The target is an ABM domain-containing protein from Gammaproteobacteria.

Target sequence: MAILELVTFKLAAGISNTEFLAENEKLNNWVKSQPGFEYRALAQAEDGSWTDTVFWQNMENASAAQQSFGEEPSLQGMMKVIDMESVKVDHQQIHTMQAPA

Starting nanobody, numbered sequentially along the chain: QVQLVESGGGLVQPGGSLRLSCAASRSASRFIAMGWYRQAPGKERESVASHFLAGGTKYADSVKGRFTISRDNAKNTVYLQMNSLKPEDTAVYYCTTFDSRTYKMSWGQGTQVTVSS

Co-folded model of the target and the binder:
């Protein structure tokens, strides 16, 4: 069953959007090669918090990617710029998904 | 469920040293981060040090050069070596983990560190 992974978070104190987006480029490069990866959108809300939405082919792929993320040396910088206490994650079953014709 | 057991807190004079230990009930390879937070009376909780699974570390500016975090994966234990302690380091210190599967933080019960002459 295809999965929508929804992660919300704030940046660590004193971290700029520019610093965070530099680390995000490394995450973009890494996620493209993860088994079952389909789509990713990173957005910022008006209150400054961030939402990372990722589409996976199944929950097994999503779970494996989450574990692999923590082991990836190139992504250590991302962990330093996020307020870990603020992180919330949810995995939702996708019932329908539409793209432009 | 993760259980975290801290030890090593206590009373010490300014300039002294303490070493905190925290053993986790699950394999350390599960945690993206293991680390320490602290909360002084009347203040908000703050991050002190973190040790990441891939080997990196992060420290609060107020403790850089004085505190050293290390990890023993075979014992699922994280350590905080605290040197040159100051009265402003007085706080309850909490062991924390950040789980790779749930992205949830877990917290120990805390250990008191008091720096007083």
């Amino acid at each position: 069953m295809a999965i929508l992974e929804l992660v919300t978070f704030k940046l660590a104190a004193g971290i700029s959007n520019t610093e965070f987006l530099a680390e995000n480029e490394k995450l973009n490069n890494w996620v493209k090669s993860q088994p079952g990866f389909e789509y990713r959108a990173l957005a910022q809300a008006e209150d400054g918090s961030w939402t990372d939405t990722v589409f996976w082919q199944n929950m097994e792929n999503a779970s494996a990617a989450q574990q692999s993320f923590g082991e990836e040396p190139s992504l250590q910088g991302m962990m330093k710029v996020i307020d870990m206490e603020s992180v919330k994650v949810d995995h939702q079953q996708i019932h329908t998904m539409q793209a432009p014709a | 469920q993760v259980q975290l057991v801290e030890s090593g807190g206590g009373l010490v004079q300014p300039g002294g040293s303490l070493r905190l230990s925290c053993a986790a009930s699950r394999s350390a390879s599960r945690f993206i981060a293991m680390g320490w937070y602290r909360q002084a009376p009347g203040k908000e909780r703050e991050s002190v040090a973190s040790h990441f699974l891939a080997g990196g570390t992060k420290y609060a500016d107020s403790v850089k050069g004085r505190f050293t975090i290390s990890r023993d994966n075979a014992k699922n234990t994280v350590y905080l070596q605290m040197n040159s302690l100051k009265p402003e380091d007085t706080a309850v210190y909490y062991c924390t983990t950040f789980d790779s599967r749930t992205y949830k933080m877990s917290w120990g019960q805390g250990t008191q560190v008091t720096v007083s002459s």

Every structure here is computed, and every verdict on binding rests on a prediction, not a measurement.

## Trial 1: CDR2 glycines

The model says G55K + G56L greatly weakens the interface. In the parent, here the starting design, G55 grazes target Q76 and the backbone of G56 hydrogen-bonds to it. The variant has no reliable docked pose. Long side chains may crowd this loop or disturb its shape, though either mutation could be responsible. Both are discarded.

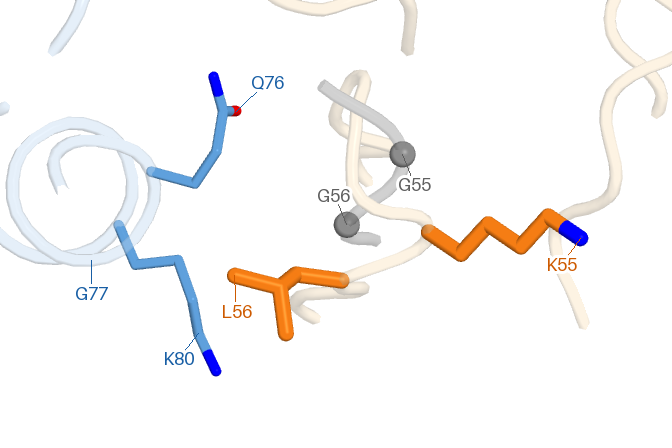
G55K + G56L near target Q76, G77 and K80, with old side chains in gray, new ones in orange and target residues in blue. In every panel, a dashed line is a polar contact in that particular model; some don't hold up in repeat predictions, and the text doesn't count them.

## Trial 2: changes in each CDR

Should the binder carry I32K + G56A + F98Y, its affinity is expected to fall sharply. Parent I32 rests on target F69, G70 and M79, F98 on target M79, M84 and V87, and G56 bonds to target Q76. The variant cannot be placed with confidence. Bringing a charge and a hydroxyl to largely nonpolar surfaces is a plausible cause, but the effects are inseparable. The parent stays.

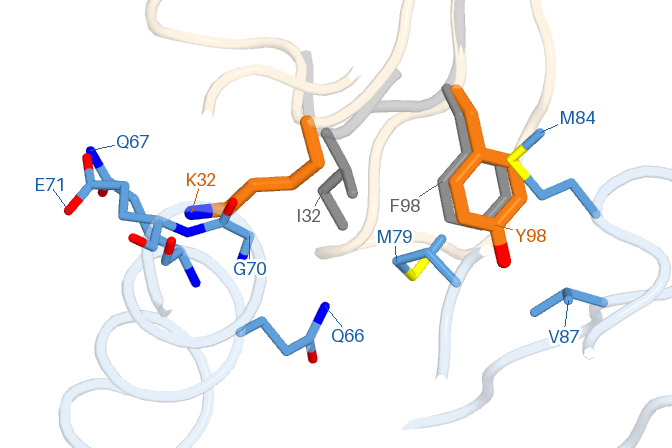
I32K and F98Y laid onto the parent's pose, near target G70, M79, M84 and V87.

## Trial 3: CDR1 and CDR2

Predicted binding after I32M + A54L + G56S is better than the parent's. M32 keeps the isoleucine's contacts with target F69, G70 and M79. Where A54 lay against target Q76, the longer L54 also reaches E71 and P73. S56 gives up the backbone hydrogen bond and only brushes target Q76 and K80, while binder F98 loses target M79. The leucine's wider coverage may outweigh these losses, although it is not tested alone. This variant becomes the parent.

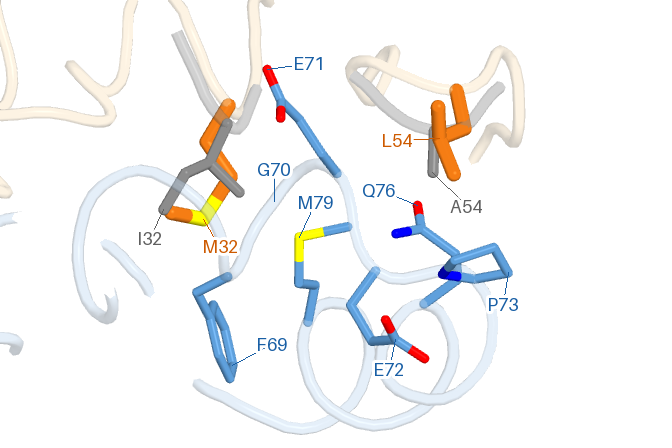
A54L and I32M beside target F69, G70, E71, P73, Q76 and M79.

## Trial 4: positions 54 and 102

L54M + T102V is computed to be strongly unfavorable. M54 holds target E71 and Q76 but loses P73, and position 102 trades a glancing contact with target Q66 for one with V89. Binder S100 gains a hydrogen bond to the target's Q66 backbone, and Y103 gains packing on target V7. Branched leucine may fit the proline better, but these mixed changes do not account for so large a drop. Neither mutation is kept.

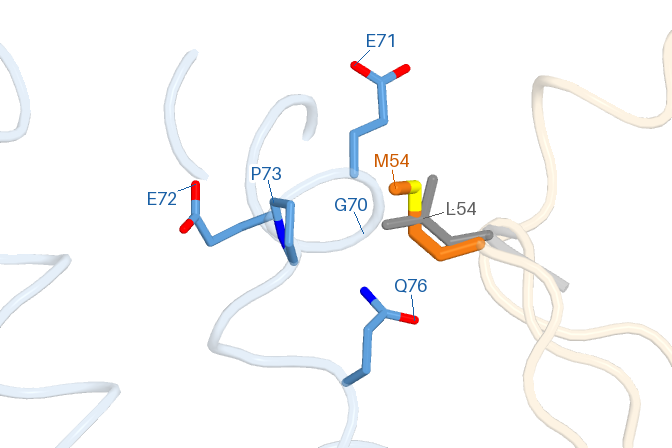
L54M beside target E71, P73 and Q76.

## Trial 5: the CDR3 tyrosine

The predicted outcome of Y103G is a large loss. The parent's tyrosine lies against target Q66, V87 and V89, and with glycine no dependable pose emerges. Removing the ring probably leaves the valines uncovered and may loosen the loop as well. Y103 is retained.

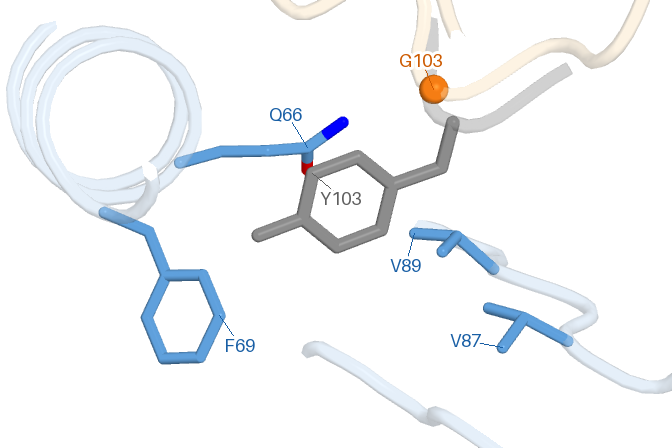
Y103G laid onto the parent's pose, near target Q66, F69, V87 and V89.

## Trial 6: the CDR3 arginine

Versus the parent, the R101S variant is probably the weaker binder. Both residues hydrogen-bond through their backbone to target Q66 and lie against Q67, so the contacts do not explain the difference. Arginine's charge may help near the target's acidic residues. R101 stays.

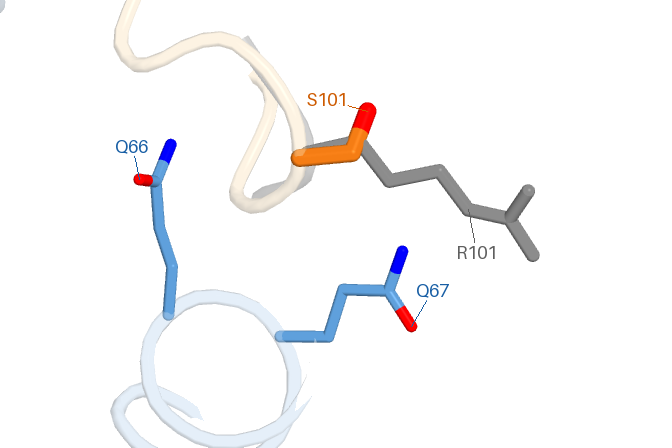
R101S beside target Q66 and Q67.

## Trial 7: along CDR2

The model says L54N + S56R + K58R weakens the interface severely, and it finds no convincing pose. Parent L54 covers target E71, P73 and Q76, S56 skims target Q76 and K80, and K58 lies along K80 and bonds to its backbone. Asparagine offers less nonpolar surface, and the bulky arginines may sit poorly beside the target's lysine. The causes cannot be separated, and the set is dropped.

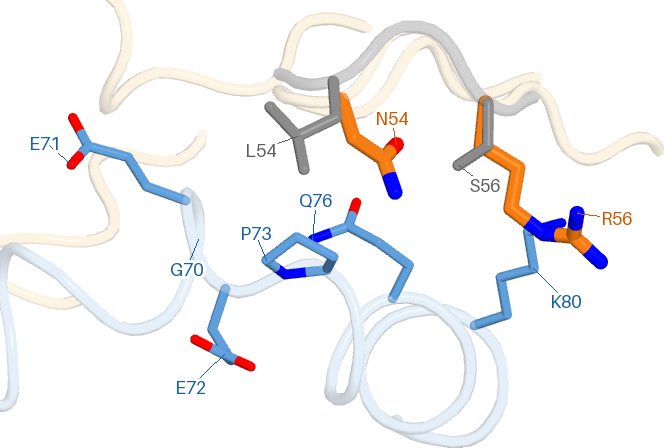
L54N and S56R laid onto the parent's pose, near target E71, P73, Q76 and K80.

## Trial 8: positions 52, 53 and 100

With F52L + L53S + S100T, affinity is expected to fall steeply. F52 spans target M79, K80 and M84, whereas L52 reaches only M79. S53 swaps packing on target E71 for a hydrogen bond to the G70 backbone. T100 settles on target G70, where S100 only grazed Q66 and Q67.

The rest of the interface shifts too. Binder R30 forms a salt bridge with target E71, F31 leans on that glutamate, and K58 bonds to the target's I82 backbone, but M32 loses target F69, G70 and M79. The new contacts apparently cannot repay the lost hydrophobic packing. The parent stands.

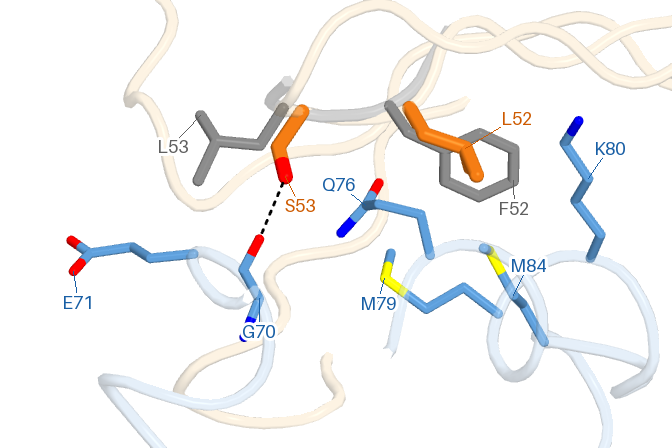
F52L and L53S near target G70, E71, M79, K80 and M84.

## Trial 9: the phenylalanines

Predicted binding after F52Y + F98E is far worse than the parent's. Both original rings press on target M84, with F52 also covering M79 and K80, and F98 covering V87. The variant has no trustworthy pose. Burying a carboxylate here would be costly, and the hydroxyl may add to the penalty. Both phenylalanines remain.

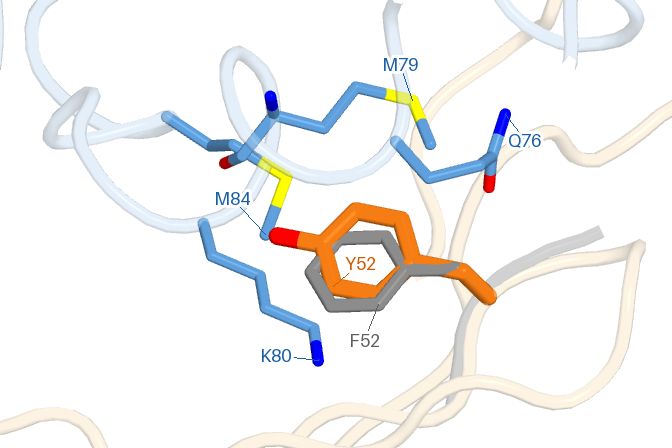
F52Y laid onto the parent's pose, near target M79, K80 and M84.

## Trial 10: position 98

F98Y alone is computed to be highly unfavorable. The phenylalanine sits on target M84 and V87, and adding just a hydroxyl leaves the pose uncertain. The site seems to lack room or a bonding partner for a polar group, which also fits trials 2 and 9. F98 is kept.

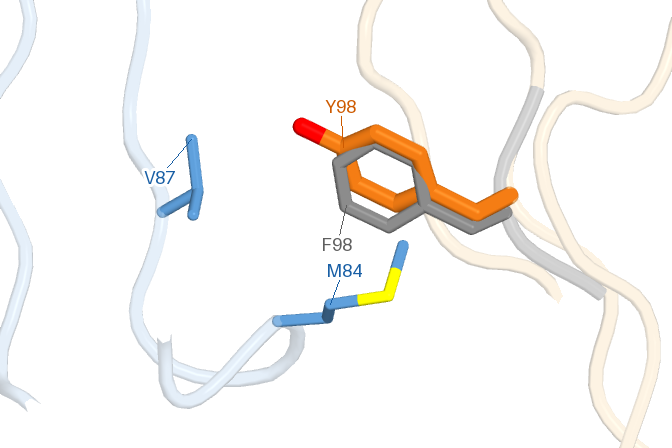
F98Y beside target M84 and V87.

## Trial 11: serine at 103

For engagement of the target, Y103S brings a large predicted loss. Serine has a hydroxyl but no ring to cover target Q66, V87 and V89, and the variant does not dock reliably. Together with Y103G, this suggests that the tyrosine's bulk is what matters. The parent is unchanged.

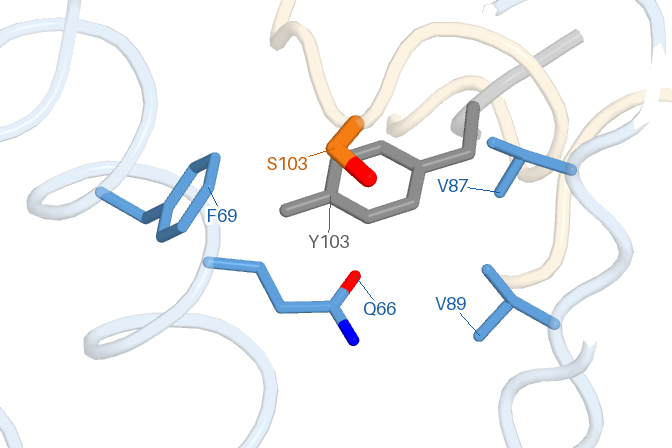
Y103S near target Q66, F69, V87 and V89.

## Trial 12: positions 52, 53 and 56

The F52I + L53N + S56D variant is predicted to be a much weaker binder than the parent. No confident arrangement replaces the packing of F52 on target M79, K80 and M84, that of L53 on target E71, or the light touch of S56 on target Q76 and K80. Isoleucine may fall short of the ring's reach, as leucine does, though the polar substitutions could also contribute. None is adopted.

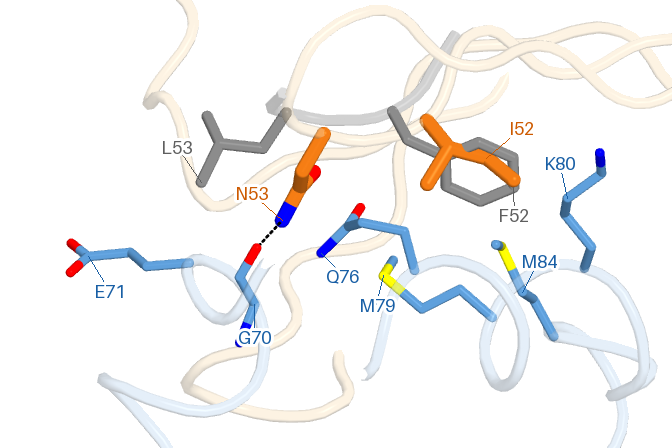
F52I and L53N near target G70, E71, M79, K80 and M84.

## Trial 13: positions 57 and 103

According to the model, T57S + Y103D greatly weakens the interface, leaving no credible pose. Parent T57 scarcely meets target K80, while Y103 covers target Q66, V87 and V89. Aspartate is the likelier cause, since it removes the ring and brings a charge toward the valines. The parent carries on.

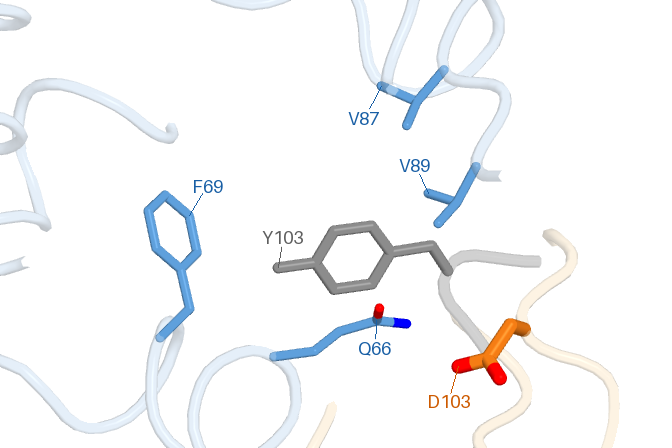
Y103D laid onto the parent's pose, near target Q66, F69, V87 and V89.

## Trial 14: positions 52, 100 and 102

Should the binder carry F52L + S100N + T102H, its predicted affinity drops far below the parent's, and its placement becomes doubtful. Parent S100 and T102 make only marginal contact around target Q66, whereas F52 lies firmly on target M79, K80 and M84. Loss of that ring is shared with trial 8 and is a reasonable suspect, though never isolated. The set is rejected.

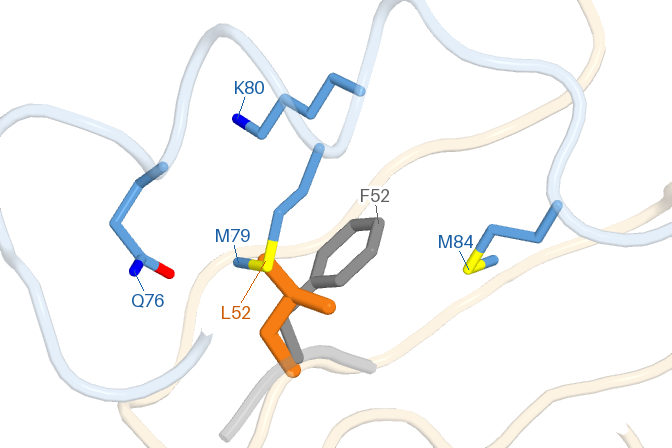
F52L laid onto the parent's pose, near target M79, K80 and M84.

## Trial 15: arginine at 100

Modelled binding after S100R is better than the parent's. Serine only brushes target Q66 and Q67. Arginine hydrogen-bonds to the Q67 backbone, lies along target E71 and forms a salt bridge with it, while binder L53 loses its packing on E71. The long, positive side chain appears to suit this acidic spot well enough to justify the exchange. S100R joins the parent.

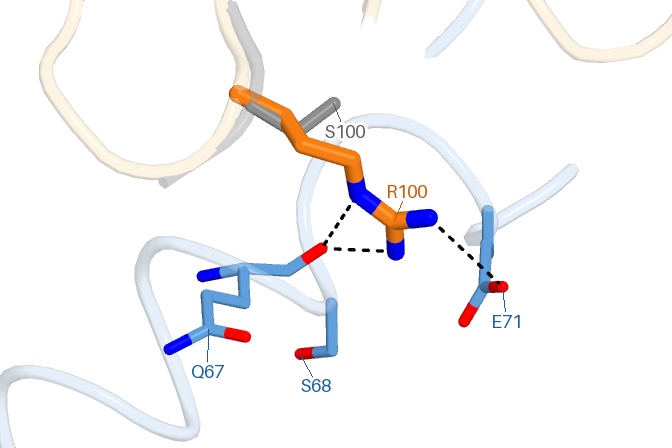
S100R beside target Q67, S68 and E71.

## Trial 16: positions 30 and 103

R30E + Y103W is computed to be favorable. Position 30 has no persistent target contact before or after. W103 keeps target Q66 and V89, gives up V87, adds V7 and F69, and hydrogen-bonds to the Q66 backbone. The indole's broad face and NH donor probably explain the gain, although a charge effect from R30E cannot be excluded. Both mutations are kept.

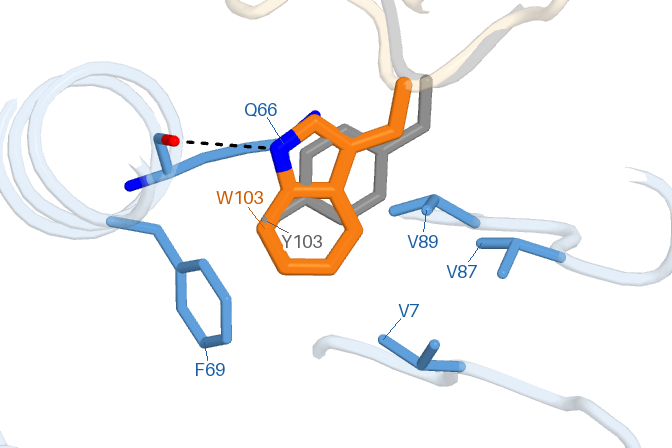
Y103W among target V7, Q66, F69, V87 and V89.

## The resulting design

The best design overall carries R30E + I32M + A54L + G56S + S100R + Y103W. It has a confidently modelled interface and is predicted to bind far better than the starting nanobody.

Final sequence: QVQLVESGGGLVQPGGSLRLSCAASRSASEFMAMGWYRQAPGKERESVASHFLLGSTKYADSVKGRFTISRDNAKNTVYLQMNSLKPEDTAVYYCTTFDRRTWKMSWGQGTQVTVSS

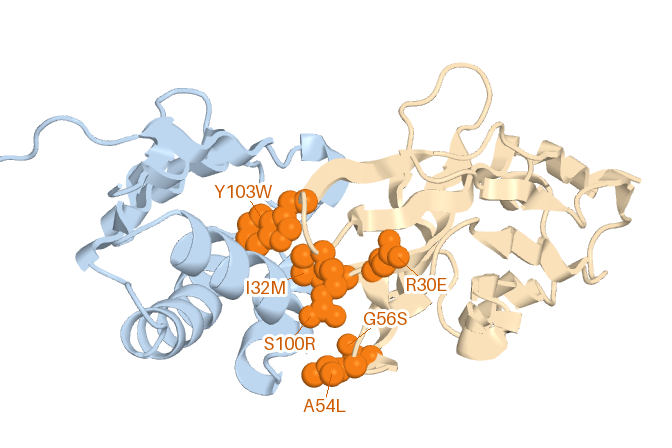
The final complex, with the target in pale blue, the binder in pale orange and side chains that differ from the start as orange spheres.

## What this target wants

The predictions favor broad nonpolar coverage. Phenylalanines at binder positions 52 and 98 cover target M79, K80, M84 and V87, while a large aromatic at 103, tryptophan in the best design, meets target V7, Q66, F69 and V89. Methionine at 32 fits target F69, G70 and M79, and leucine at 54 reaches target P73.

Around this packing, the predictions favor arginine at 100, paired with target E71, and at 101, beside target Q66 and Q67. Binder K58 bonds to the target's K80 backbone, and framework R45 pairs with target E85. R45 is untested, as are binder A33, M105 and W107, which rest on target M84 or E85.

The clearest things to avoid are a small residue at 103 and a polar group at 98. Replacing F52 or L54, or putting a bulky residue at 56, also accompanies large predicted losses, but only in combination with other mutations.